# Fitting a nanobody to a TrfB repressor domain

A glycine, the only residue with no side chain to cover its backbone, sits in a loop between helices on the surface considered here. It belongs to the target, a TrfB transcriptional repressor protein domain-containing protein from Methylococcaceae. The binder is a 116-residue nanobody. Every structure and every effect on binding described here is computed, not measured.

Target sequence: MADADFSRAYAMSPAPEIDNELFERVSRQLRRWSDRSIGVAKSIIIDGLSLSEAASKHDMSPQQANVIRARFVEKADKVRLESFMEREKPKRPNVELDAFKPEILILDEKGYTVEQIISFLAENNVIATATTIRNFLKGN

Starting nanobody: EVQLVESGGGLVQAGGSLGLSCSASGLTFRINAMGWYRQAPGKQREFVARITRRGSTDYADTVKGRFTISRDNAKNTVYLQMNSLKPEDTAVYYCSSVDYGGNQYWGQGTLVTVSS

Modelled complex:
Amino acid sequence: MADADFSRAYAMSPAPEIDNELFERVSRQLRRWSDRSIGVAKSIIIDGLSLSEAASKHDMSPQQANVIRARFVEKADKVRLESFMEREKPKRPNVELDAFKPEILILDEKGYTVEQIISFLAENNVIATATTIRNFLKGN
Amino acid sequence: EVQLVESGGGLVQAGGSLGLSCSASGLTFRINAMGWYRQAPGKQREFVARITRRGSTDYADTVKGRFTISRDNAKNTVYLQMNSLKPEDTAVYYCSSVDYGGNQYWGQGTLVTVSS
């Protein structure tokens, strides 16, 4: 059994709803899209026309209509994520480590171990785990 | 596997009424658009009615004011209430579902005959 069935099942998971409000928000961010392209996406996503019906209505191939629909959905996924991040804040701030960023990077560059970096931070009243330091170094 | 099963077809006299239903399985009914198409003998299949995921409806001009589409998401069922039937409404009626990919799925059809 090829992994294609798993990939197809994952891709076939129910897509989150794109209601009129989200559709309009996504459309406003697609500044370079023609009215025709927005119209094709609306015909499929909101109005429920098939690819063939939407393509015929907007004078294009079903393949082109599908590309447009897919790109609209991709943008919608990004807009949903952006909306979540505007509403919610990360609960794991790295404020204490950021204050020592130059020192941490210097110690790493000069070959000090993560455990030695932890010791340096502890001397400065900052408590960090090895995992936290490793992730901090990967991100910088 | 997607399955759409129509029921409610039959013989009815002109001016009469008939209700069709379509049970859906193997798809996410709540987020798909649902619809009805029909095909009269010797003619191409034509659009009759559509109901969107949010309940907005659209109708062919030939049936506006006489036909009503509705959906019951709890029962995964779409309905077509047909009133003031005319002989030209005689056709095989097909249930349809359209997902966000624009993929269209069809039922087997149910025959509606409207006699003079």

Residues are numbered sequentially along each chain, not by an antibody scheme. Mutations are always in the binder, and each variant is built on and compared with the baseline, the best design so far.

## The CDR2 and CDR3 loops

The starting nanobody has no reliable placement on the target, so its residues have no contacts to describe. What happens when G102D puts a negative charge in CDR3?

Result: The predicted effect is negative. The variant also fails to settle on the target, so no contact explains the difference.

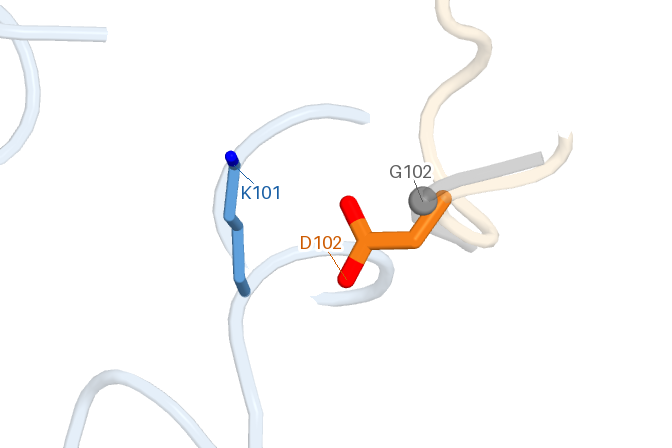
G102D is shown near target K101, with the old binder laid onto the new pose, the old residue gray, the new one orange and target residues blue. Dashes in these pictures mark polar contacts in a single prediction; the description keeps to bonds found in a majority of the models.

How does N103V, which trades a polar CDR3 amide for a branched hydrocarbon, compare?

Result: It is a poorer predicted binder, again without a dependable position on the target.

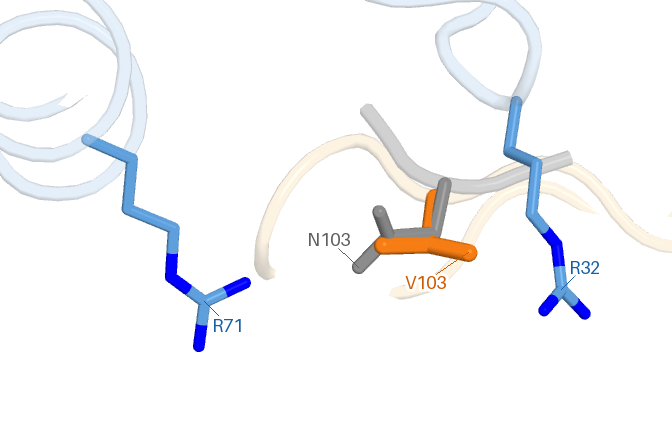
N103V is shown with target R32 and R71.

What follows when R50P and R54K in CDR2 are combined with G102Q in CDR3?

Result: The variant is expected to be a weaker binder. Its placement stays uncertain, and the three effects cannot be separated.

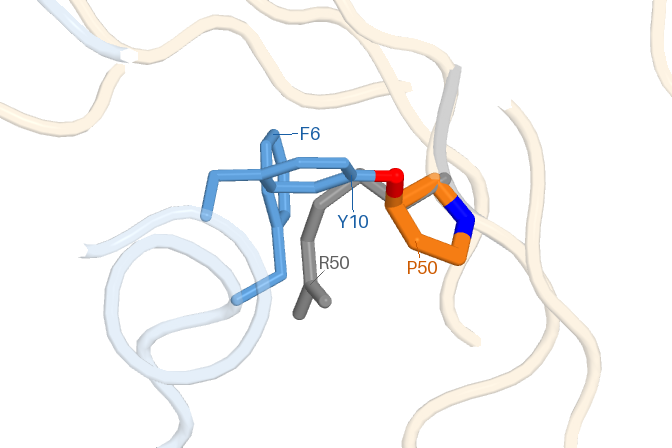
R50P is shown with target F6 and Y10.

R53G in CDR2, with V98A and Y100F in CDR3, trims three side chains. What does that do?

Result: The predicted effect is negative. No convincing complex forms, and no single mutation can be blamed.

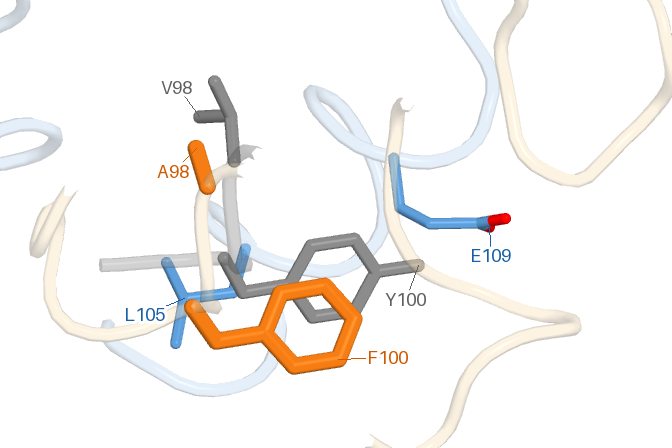
Y100F and V98A are shown with target L105 and E109.

What about R53Y alone, an aromatic ring in place of a positive charge?

Result: This is a poorer predicted binder, with no trustworthy contacts to say why.

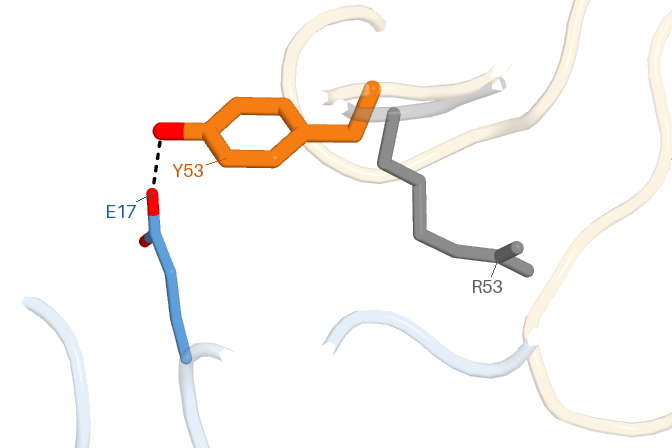
R53Y is shown with target E17.

One position along CDR2, R54N replaces an arginine with a short, neutral amide. How does it fare?

Result: The variant is expected to be a stronger binder and becomes the baseline. It takes up a defined position, with N54 grazing target E17. So light a contact hardly explains the gain; removing a bulky, charged side chain may let the loop settle.

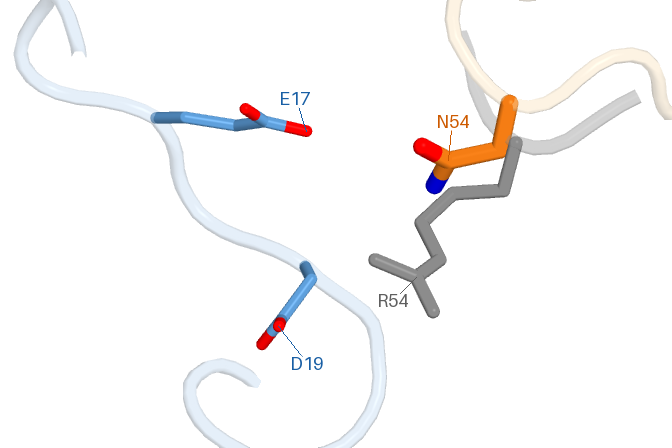
R54N is shown with target E17 and D19.

In this baseline, binder R53 lies against target E17 and hydrogen-bonds to the backbone of target I45. What is the effect of R53S?

Result: The modelled interface deteriorates, and the placement becomes uncertain again. Serine is probably too short to reach either partner, and it has no charge to complement the glutamate.

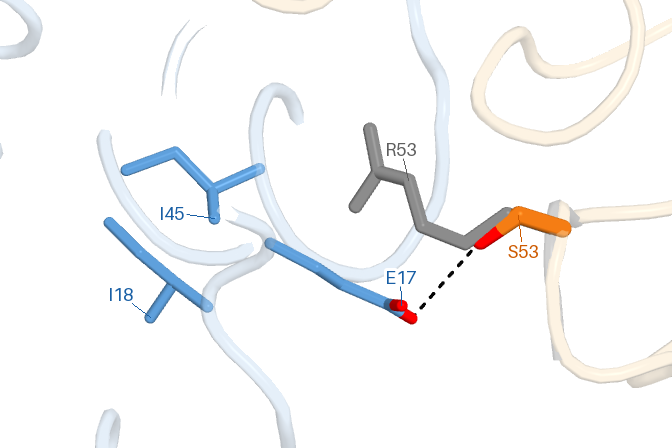
R53S is shown with target E17, I18 and I45.

## The center of CDR3

Binder Y100 rests on target P16 and I18. What happens with Y100P?

Result: The modelled interface improves, and Y100P joins R54N in the baseline. P100 only brushes target I44 and R69, so added packing at this position is an unlikely cause. Proline restricts the backbone and may favor a CDR3 shape that suits the surface.

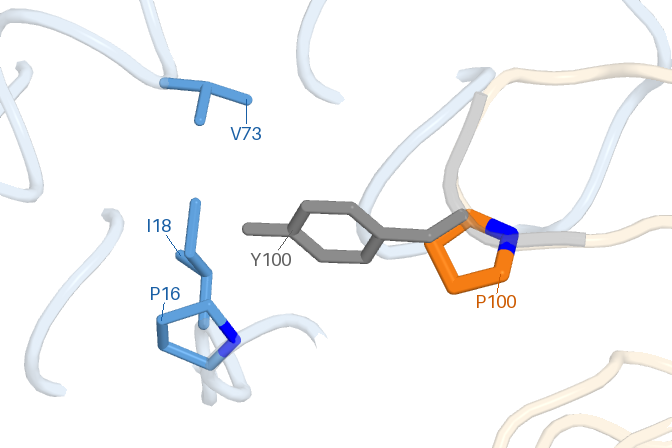
Y100P is shown with target P16, I18 and V73.

Starting from that proline and its light contact with target I44 and R69, how does P100I compare?

Result: The predicted effect is negative, so proline stays. Isoleucine skims the same two residues, and the contacts do not explain the decline. In this setting it may give up proline's restraint without gaining any packing.

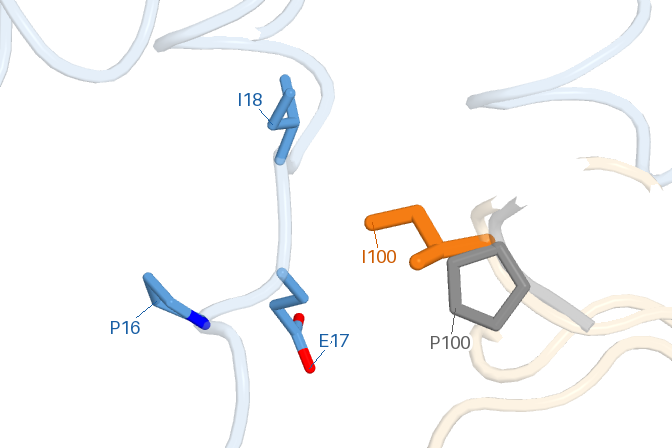
P100I is shown with target P16, E17 and I18.

## Across the binding face

Binder R50 lies over target G48 and L49 and forms a salt bridge with target E53. Binder R53 now packs against target E17 and forms a salt bridge with it, while binder N103 grazes target L51. What do R50H, R53Y and N103Y do together?

Result: The variant is expected to be a much weaker binder, and it has no reliable placement. Removing two salt bridges is a plausible cause, though the three mutations are not separated here.

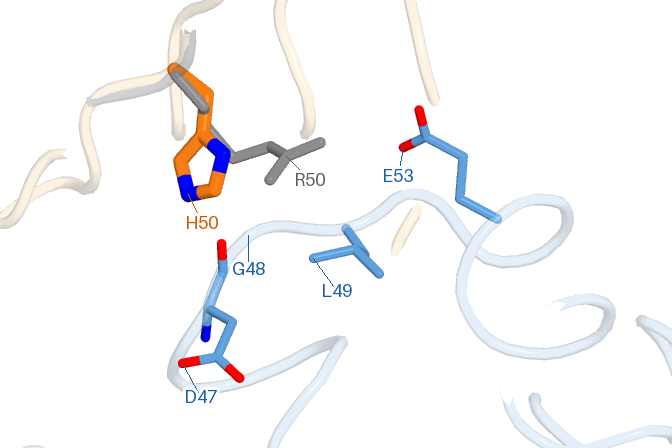
R50H is shown with target D47, G48, L49 and E53.

Binder G101 makes light contact with target I44, L51, N66 and R69. What is the effect of adding a small polar side chain through G101S?

Result: The modelled interface deteriorates sharply, leaving no well-defined complex. There may be no room for a side chain among those four neighbors, or the loop may need backbone angles that only glycine adopts easily.

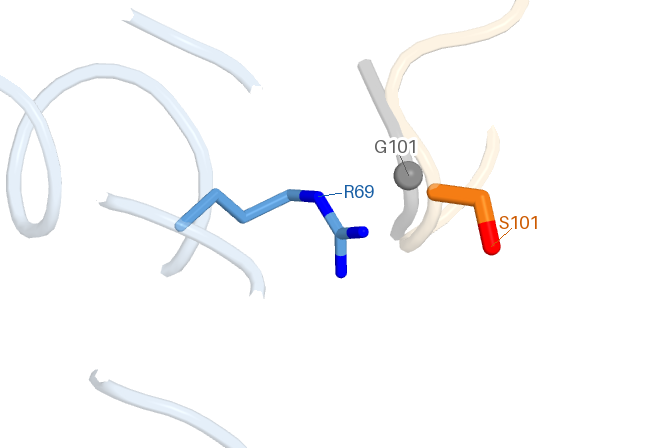
G101S is shown with target R69.

Binder N54 just reaches target E17. How does N54P fare?

Result: It is a far poorer predicted binder, and its position on the target is no longer clear. The lost contact seems too small to account for this. Proline lacks a backbone NH and may distort the CDR2 turn beside R53.

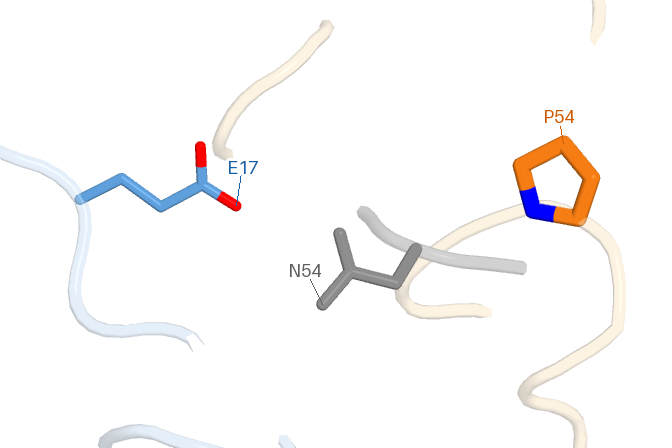
N54P is shown with target E17.

With P100 in place and binder R53 paired by charge with target E17, what does R53S do?

Result: The predicted effect is strongly negative, and the binder loses its defined placement. Serine fares worse than arginine in both backgrounds, which suggests that reach and positive charge matter here.

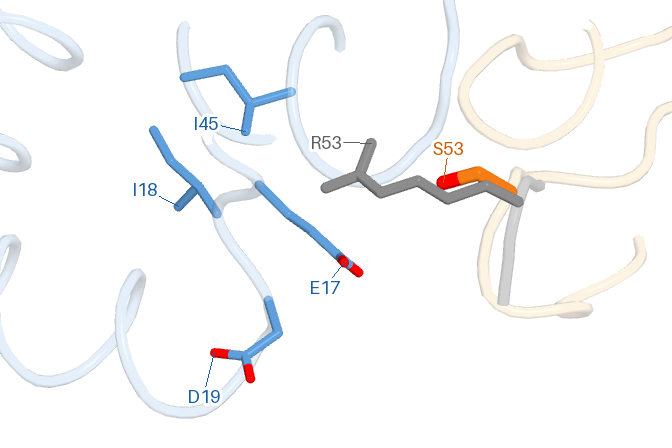
R53S is shown with target E17, I18, D19 and I45.

R50N changes only the binder arginine that covers target G48 and L49 and pairs with target E53. What follows?

Result: The variant is expected to be a much weaker binder, with no dependable complex. Arginine offers a long stem that can lie over the exposed glycine and a charged tip for the glutamate. Short, neutral asparagine probably replaces neither.

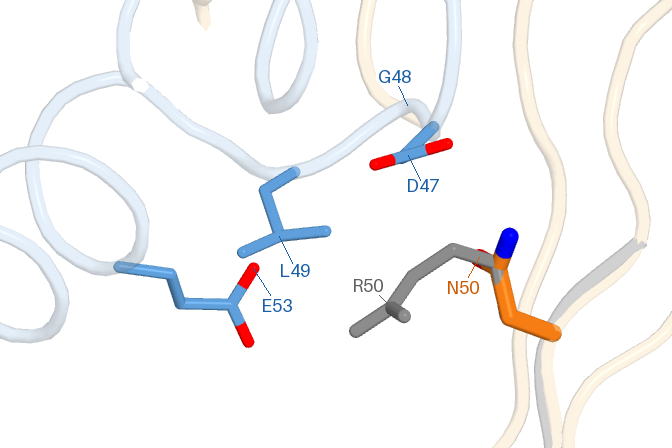
R50N is shown with target D47, G48, L49 and E53.

Binder V98 and Q104 both press against target S50, and Q104 also hydrogen-bonds to it. What happens when V98Q and Q104H are combined with R53N, at the arginine paired with target E17?

Result: The modelled interface deteriorates greatly, and the binder no longer settles. Changing R53 can be costly by itself, so this does not show how much the two CDR3 mutations contribute.

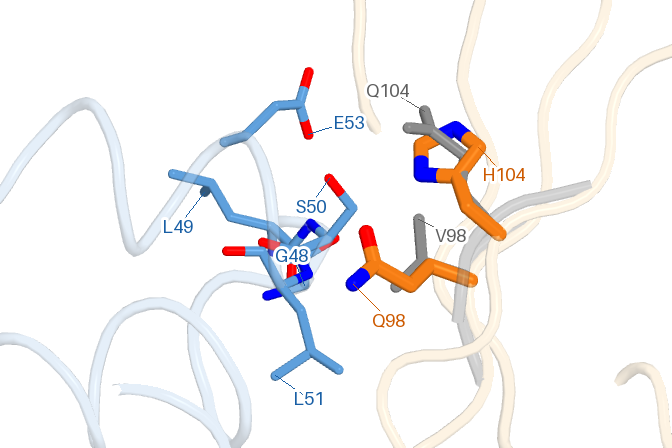
V98Q and Q104H are shown with target G48, L49, S50, L51 and E53.

## CDR1 together with CDR3

Binder L27 and F29 in CDR1 have no persistent target contact, while P100 brushes target I44 and R69. What is the combined effect of L27F, F29S and P100I?

Result: The variant is a better predicted binder, and all three mutations enter the baseline. F27 and S29 still make no lasting contact, but I100 now packs against target A15. Binder N32 gains hydrogen bonds to the backbone of target I44 and I45, while binder R53 loses its packing on target E17.

Since P100I alone is unfavorable, the gain appears to depend on the CDR1 mutations. They may reshape that loop and bring N32 into reach, but neither is tested separately.

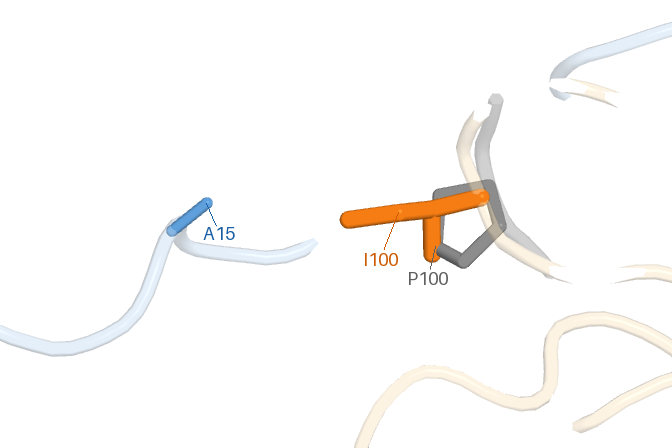
P100I is shown with target A15.

## The whole interface

The best design carries L27F, F29S, R54N and Y100I relative to the start. It is a far better predicted binder than the starting nanobody, although confidence in its modelled interface is only moderate.

Final nanobody: EVQLVESGGGLVQAGGSLGLSCSASGFTSRINAMGWYRQAPGKQREFVARITRNGSTDYADTVKGRFTISRDNAKNTVYLQMNSLKPEDTAVYYCSSVDIGGNQYWGQGTLVTVSS

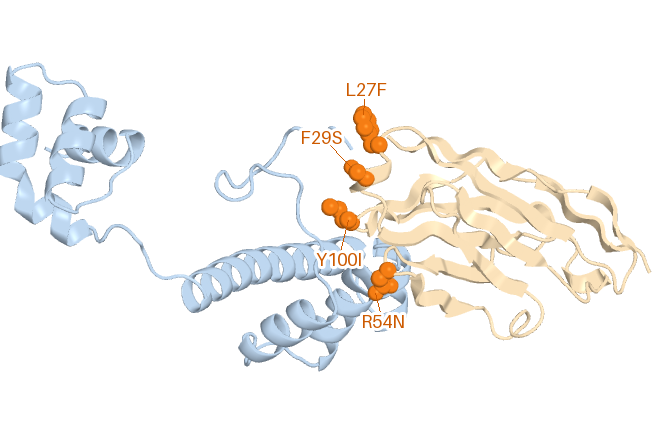
The final complex is shown with the target in pale blue, the binder in pale orange and the side chains that differ from the start as orange spheres.

The predictions favor a binder that follows the target from I44 to E53. Binder N32 supplies an amide for the backbone of target I44 and I45, binder T52 rests on target D47, and the small binder A33 covers target G48. Binder R50 spans target G48 and L49 to pair with target E53, which also takes a hydrogen bond from the binder's framework Y37. Of these binder residues, only R50 is tested directly, and the results favor its length and positive charge.

In CDR3, the modelled complex uses compact V98 and hydrogen-bonding Q104 against target S50, and a backbone hydrogen bond from G102 to target L51. At binder position 100, proline is favored with the original CDR1, while isoleucine packs against target A15 alongside the altered CDR1.

The predictions also favor glycine at binder position 101, asparagine at 54 and arginine at 53, although R53 is not among the main contacts of the final complex and is not retested there. They argue against shortening or neutralizing R50 or R53, adding even a small side chain at 101, or placing proline at 54.